# Fitting a helical minibinder to prolyl-tRNA synthetase

How does a small helical protein grip a surface made largely of loops? This site on a gammaproteobacterial prolyl-tRNA synthetase mixes exposed backbone, hydroxyl groups and acids with aromatic and aliphatic side chains. A binder has to cover the greasy parts while replacing the hydrogen bonds that polar groups otherwise make with water.

Target sequence: MPSQKLQAYLQQNEVKYTSIAHPLAYSAQHISHMCNVPEHQFAKAVIIKVKDKPAMVVMPANYELDFDKLKKSLHEATISLASETDFNRLFTDCELGAMPPFGNLYDIDVYVDKSLANNKEIVFNAGTHTEAIKIAYQDFVKLVKPKEAVAH

Starting binder, 64 residues: SRAEDNRRLERALKRLARELAERGGSPDDVEDFVNAVRERAIYQPNFEAMLALAKRFLPIFLAQ

All structures here are computed, and every effect is judged from a predicted interface, with nothing measured in a laboratory. Each variant is built on the template, the best design so far, and compared with it. Residues belong to the binder unless marked as the target's.

## Helix 2 and the target's Tyr26 loop

Problem: What happens when Glu31Ile, Arg40Asp and Phe57Asn are combined?

Solution: Predicted binding is much weaker, and the variant cannot be docked reliably. In the template, Arg40 hydrogen-bonds to the backbone of target Tyr26 and Leu96, Phe57 lies against that tyrosine, and Glu31 has no lasting contact. Aspartate lacks arginine's reach and donor groups, and asparagine lacks the ring, so either loss could matter.

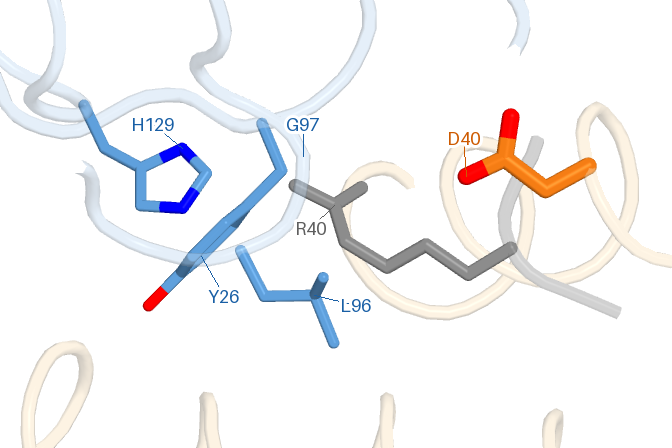
Arg40Asp near target Tyr26, Leu96 and Gly97, with the old side chain gray, the new one orange and target residues blue. The close-ups each come from a single predicted structure, whose polar contacts are dashed; the text counts only contacts that most of the models share.

Problem: How do Asp32Glu, Gln44Tyr and Ala49Glu fare?

Solution: They are predicted to destabilize the complex greatly, leaving no credible binding mode. Asp32 nestles against target Ala25, Tyr26 and His30, hydrogen-bonding to the backbone of Tyr26 and Ser27 and to the Ser27 side chain. An extra methylene may push its carboxylate out of register. However, Gln44, which bonds to target Glu84, and the noncontacting Ala49 change too.

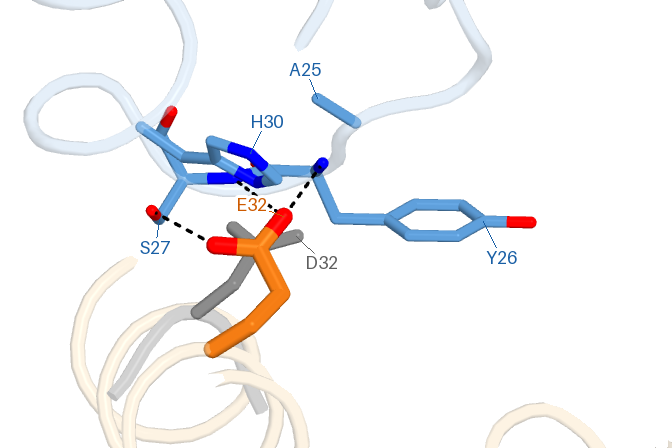
Asp32Glu beside target Ala25, Tyr26, Ser27 and His30.

Problem: What about Asp32Asn, Asn35Ser and Tyr43Ala?

Solution: The set is predicted to be highly deleterious, and placement becomes uncertain. Asparagine keeps Asp32's size but drops its charge. Serine shortens the residue that bonds to target Gln29, while alanine removes the ring resting on target Ile47 and Ala82. Any of these could contribute.

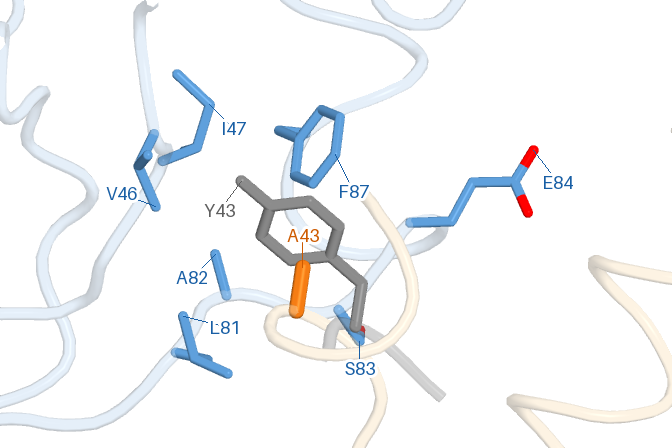
Tyr43Ala with target residues including Val46, Ile47 and Ala82.

## Helix 2 and the loop that follows it

Problem: What is the effect of Asn35Leu, Gln44Arg and Phe57Met?

Solution: They are predicted to stabilize the complex, and this variant becomes the template. Leu35 trades a hydrogen bond to target Gln29 for packing against Ser27 and Gln29. Arg44 turns the hydrogen bond with target Glu84 into a salt bridge, while Met57 lets go of target Tyr26. Burying more surface at position 35 may help, but no substitution is isolated.

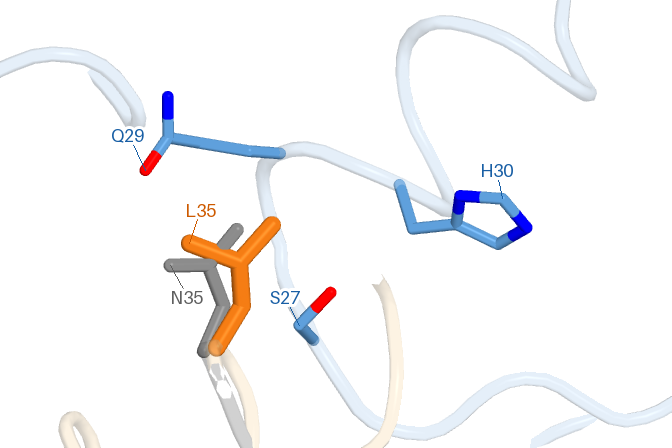
Asn35Leu facing target Ser27, Gln29 and His30.

Problem: How does the new template respond to Leu35Gln, Arg44Tyr and Gln64Asn?

Solution: Predicted binding is weaker. Gln35 restores the hydrogen bond to target Gln29 at the expense of leucine's packing. Tyr44 touches and bonds to target Glu84 without a charge, and Asn64 loses a faint contact with target Leu24 and Tyr26. The result is consistent with position 35 preferring a nonpolar side chain.

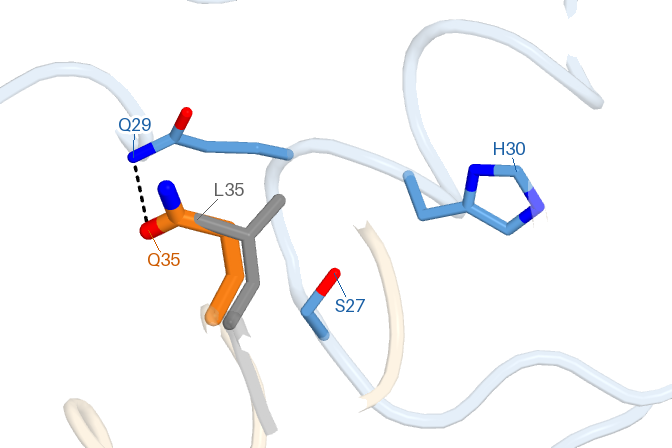
Leu35Gln facing target Ser27, Gln29 and His30.

Problem: What follows from Asp32Glu with Asn46Asp?

Solution: Predicted binding is far weaker, with no dependable docking. Asn46 has no steady partner on the target, so suspicion falls on lengthening Asp32 within its hydrogen-bond network. The added charge in the binder's loop cannot be excluded, though.

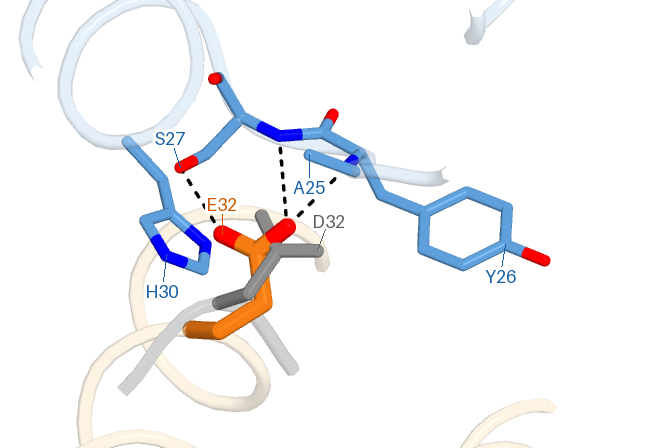
Asp32Glu next to target Ala25, Tyr26, Ser27 and His30.

Problem: What do Glu31Leu and Ile42Met do?

Solution: The pair is predicted to be neutral, so the template stays. Leu31 gives up a glancing contact with target His30. Met42 keeps isoleucine's contact with target Leu81 and also reaches Val46, while Glu39 stops packing against target Ala28. Small gains and losses may cancel.

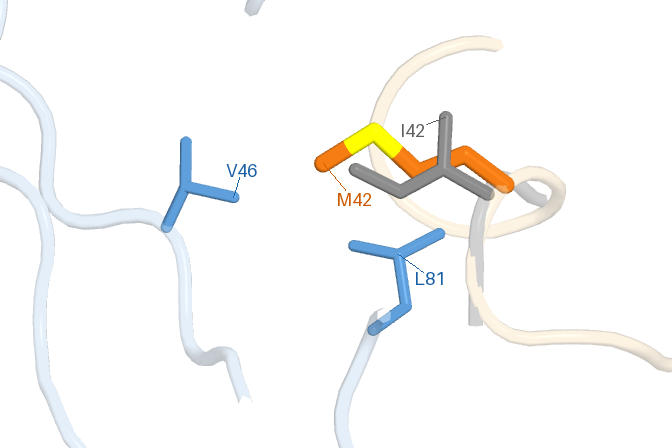
Ile42Met near target Val46 and Leu81.

Problem: What comes of Arg44Gln together with Pro59Ala?

Solution: The pair is predicted to be beneficial and is carried forward. Gln44 returns to a plain hydrogen bond with target Glu84, so the salt bridge appears dispensable. Position 59 stays clear of the target, yet Met57 now settles against target Tyr26. Removing a proline may regularize helix 3, although the two effects are not separated.

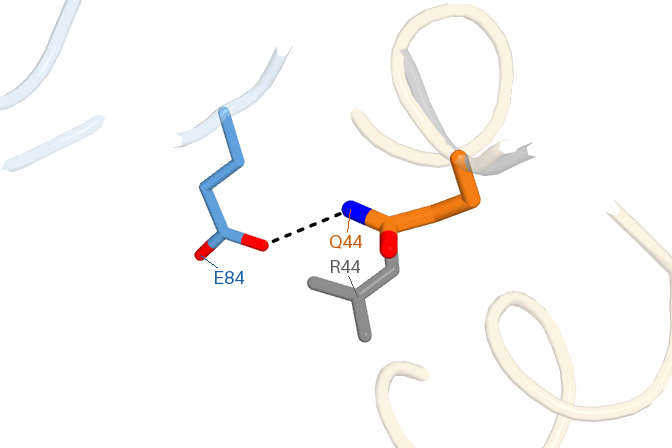
Arg44Gln opposite target Glu84.

## The two helices across the site

Problem: How does the complex take Asp32Glu, Ala36Leu and Ile42Met?

Solution: They are predicted to destabilize it severely, and no trustworthy arrangement emerges. Met42 was tolerated earlier, which points toward the other two. Asp32 and Ala36 both lie against target Tyr26, and enlarging neighbors on one helical face may crowd that loop.

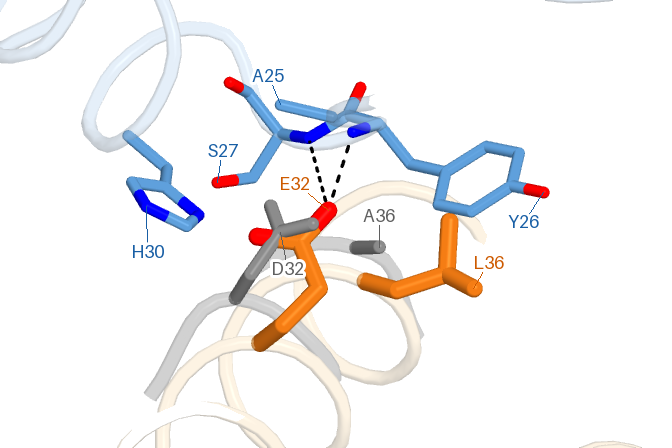
Asp32Glu and Ala36Leu beside target Ala25, Tyr26, Ser27 and His30.

Problem: What is the result of Ala36Gly and Ile42Leu?

Solution: Predicted binding is much weaker. Without its methyl group, position 36 only grazes target Tyr26 and Ser27, and Leu42 scarcely reaches target Leu81. Tyr43 leaves target Phe87, though it and Arg40 gain contact with target Leu96. Looser packing is a plausible cause, as is glycine's poor helix propensity.

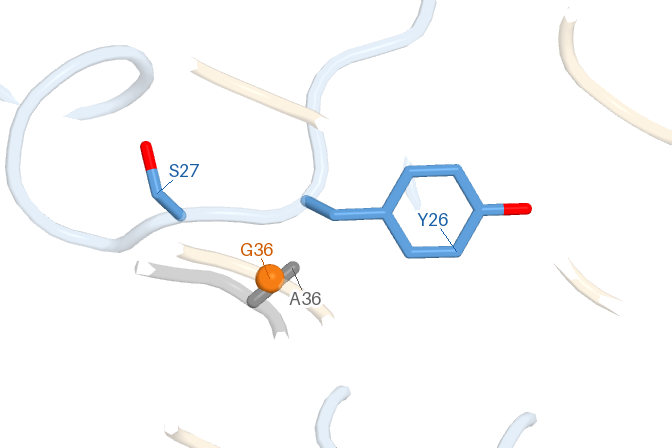
Ala36Gly near target Tyr26 and Ser27.

Problem: What if Ala36Gly and Ile42Leu come with Ala49Glu?

Solution: This combination is predicted to stabilize the complex, and all three substitutions enter the template. Only Glu49 distinguishes it from the preceding variant, so it makes the difference in this background. Where alanine had no partner, glutamate hydrogen-bonds to target Ser83 and Thr85, despite the like charge of target Asp86 nearby.

The binder also shifts. Leu42 meets target Glu64, Glu31 bonds to target His30, Phe33 reaches target Tyr26, and Arg40 bonds to the target's Gly97 backbone. Gly36 still only brushes the target, and Leu35 leaves target Gln29. Glu49 seems to secure a different seating.

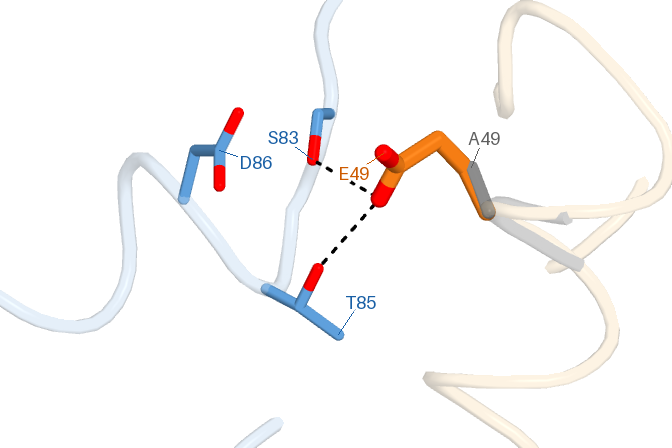
Ala49Glu with target Ser83, Thr85 and Asp86, the old binder laid onto the new pose.

Problem: How do Asp32Glu, Leu35Arg and Met57Ile perform?

Solution: They are predicted to be strongly deleterious, and the binder finds no convincing position. Asp32 holds the same network in the shifted template, so extra length is again suspect. Leu35 against target Ser27 and Met57 against target Tyr26 are replaced as well, putting several contacts with one loop at risk.

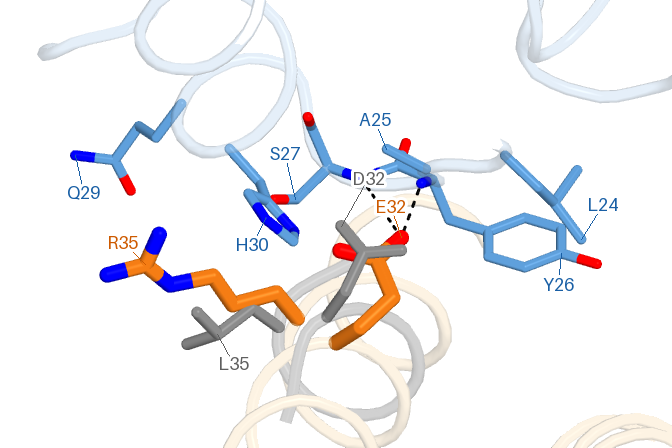
Asp32Glu and Leu35Arg near target Tyr26, Ser27, Gln29 and His30.

Problem: What do Ala52Ser and Phe61Ser bring?

Solution: Predicted binding is weaker. Ser52 loses a slight touch on target Thr85. Phe61 makes a backbone hydrogen bond to target Tyr26, whereas Ser61 merely skims Leu24 and Tyr26. The binder moves, pulling Phe33 and Glu39 off that target loop. The large side chain may help hold helix 3 in place.

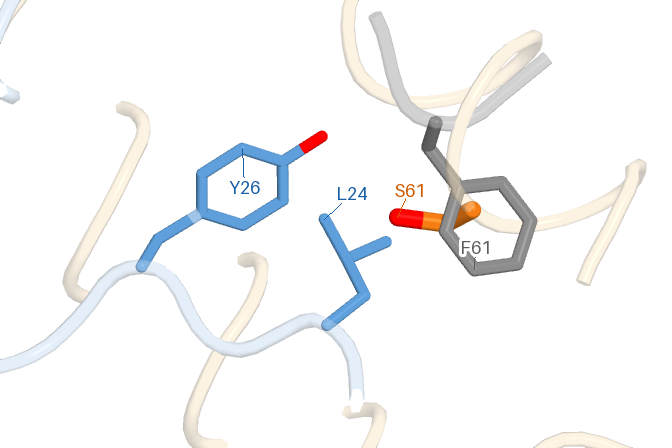
Phe61Ser near target Leu24 and Tyr26.

Problem: Where do Phe33Tyr, Glu39Gln and Gln44Phe lead?

Solution: They are predicted to destabilize the complex. Tyr33 keeps little of the contact with target Tyr26, and Gln39 loses glutamate's bond to the target's Ala28 backbone. Phe44 covers target Glu84 and Leu96 but gives up the bond to Glu84's backbone. As the binder shifts, Leu42 and Tyr43 lose contacts too. New nonpolar packing apparently fails to repay these losses.

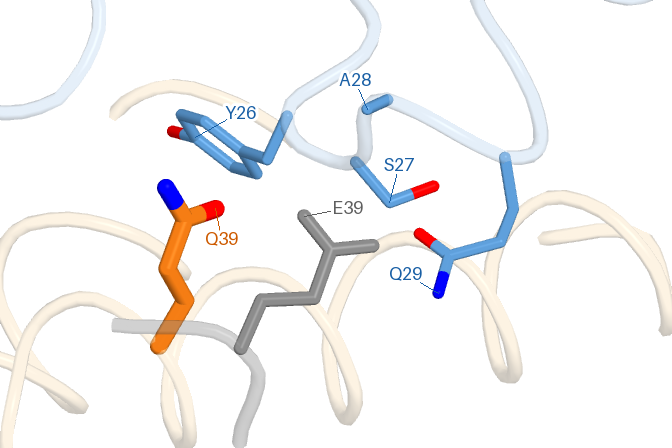
Glu39Gln beside target Tyr26, Ser27, Ala28 and Gln29.

Problem: How do Glu31Phe, Leu35Lys and Ala52Leu compare with the template?

Solution: Predicted binding is far weaker. Phe31 rests on target Gln29 instead of bonding to His30, Lys35 still lies against target Ser27, and Leu52 finds no partner. These local changes hardly explain so large a drop, but the binder also moves, breaking contacts made by Phe33, Leu42 and Tyr43.

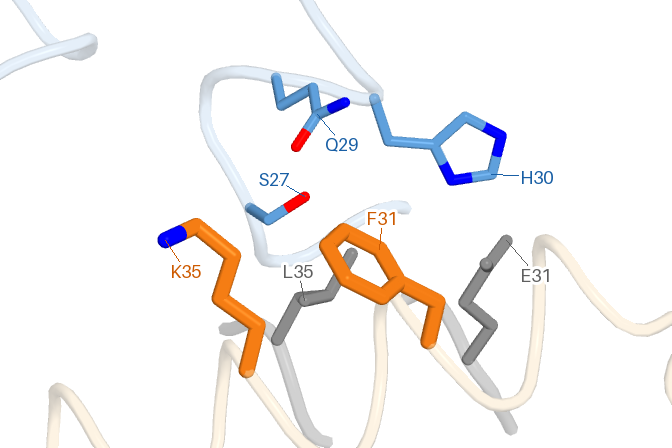
Leu35Lys and Glu31Phe near target Ser27, Gln29 and His30.

Problem: What happens with Glu31Arg and Asp32Met?

Solution: The pair is predicted to be highly deleterious, and the complex cannot be modelled with confidence. Arginine reverses the charge beside target His30, while methionine cannot reproduce aspartate's bonds to target Tyr26 and Ser27. Losing both carboxylates probably leaves this loop poorly matched.

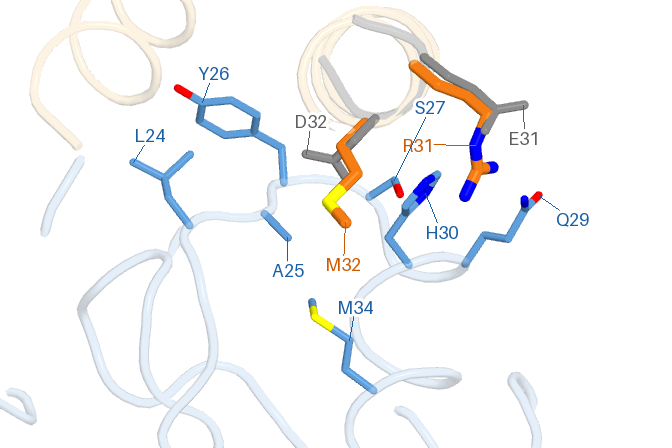
Glu31Arg and Asp32Met near target Tyr26, Ser27 and His30, the variant laid onto the template's pose.

Problem: What is the effect of Pro45Lys and Glu49Gln?

Solution: They are predicted to destabilize the complex greatly. Pro45 sits against target Ala82 and Ser83, and Glu49 bonds to target Ser83 and Thr85, but neither replacement keeps a steady contact. The binder shifts, losing the Glu31, Phe33 and Arg40 contacts that arrived with Glu49. The carboxylate, the rigid proline or both may maintain the template's seating.

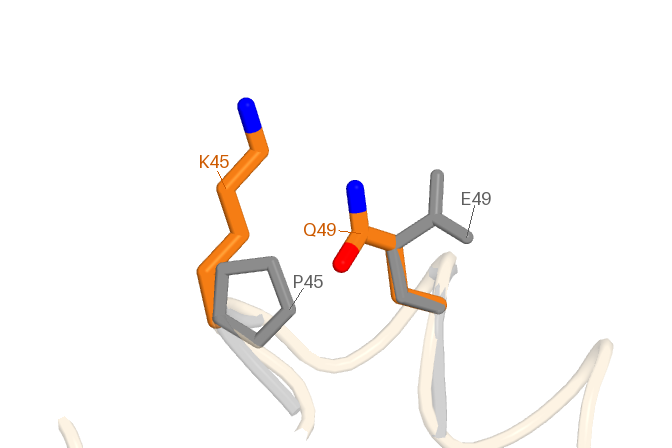
Pro45Lys and Glu49Gln, the old binder laid onto the new pose, with no target residue close enough to draw.

## The interface as a whole

The best design carries Asn35Leu, Ala36Gly, Ile42Leu, Ala49Glu, Phe57Met and Pro59Ala. Its interface is modelled confidently, and predicted binding is far stronger than at the start.

Its sequence: SRAEDNRRLERALKRLARELAERGGSPDDVEDFVLGVRERALYQPNFEEMLALAKRMLAIFLAQ

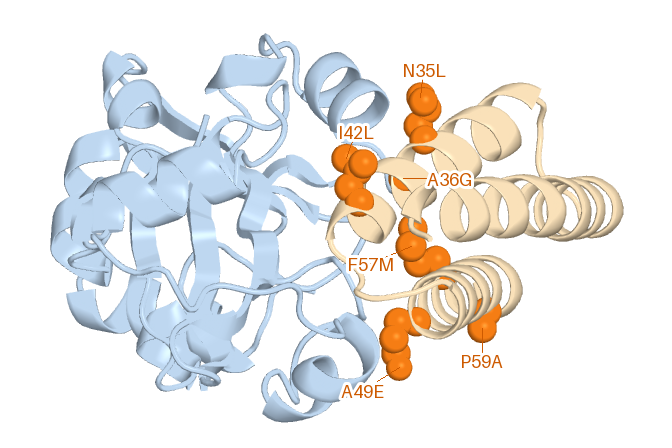
The final complex, with the target pale blue, the binder pale orange and side chains that differ from the start as orange spheres.

At the target's Tyr26 loop, the predictions favor a short carboxylate at position 32. Every variant replacing Asp32 fares badly, although none changes it alone. Around it, they favor acids at 31 and 39 for target His30 and the Ala28 backbone, arginine at 40 for backbone hydrogen bonds, and nonpolar Phe33, Leu35, Met57 and Phe61.

Across the site, they favor glutamate at 49 for target Ser83 and Thr85, the best-isolated gain, alongside Pro45 and a polar Gln44. Tyr43 covers target Val46, Leu65 and Phe67, while the untested Leu53 and Arg56 cover target Leu96.

The predictions argue against lengthening or neutralizing Asp32, adding bulk at 36, placing aromatics at 44, and using Gly36 with Leu42 unless Glu49 accompanies them.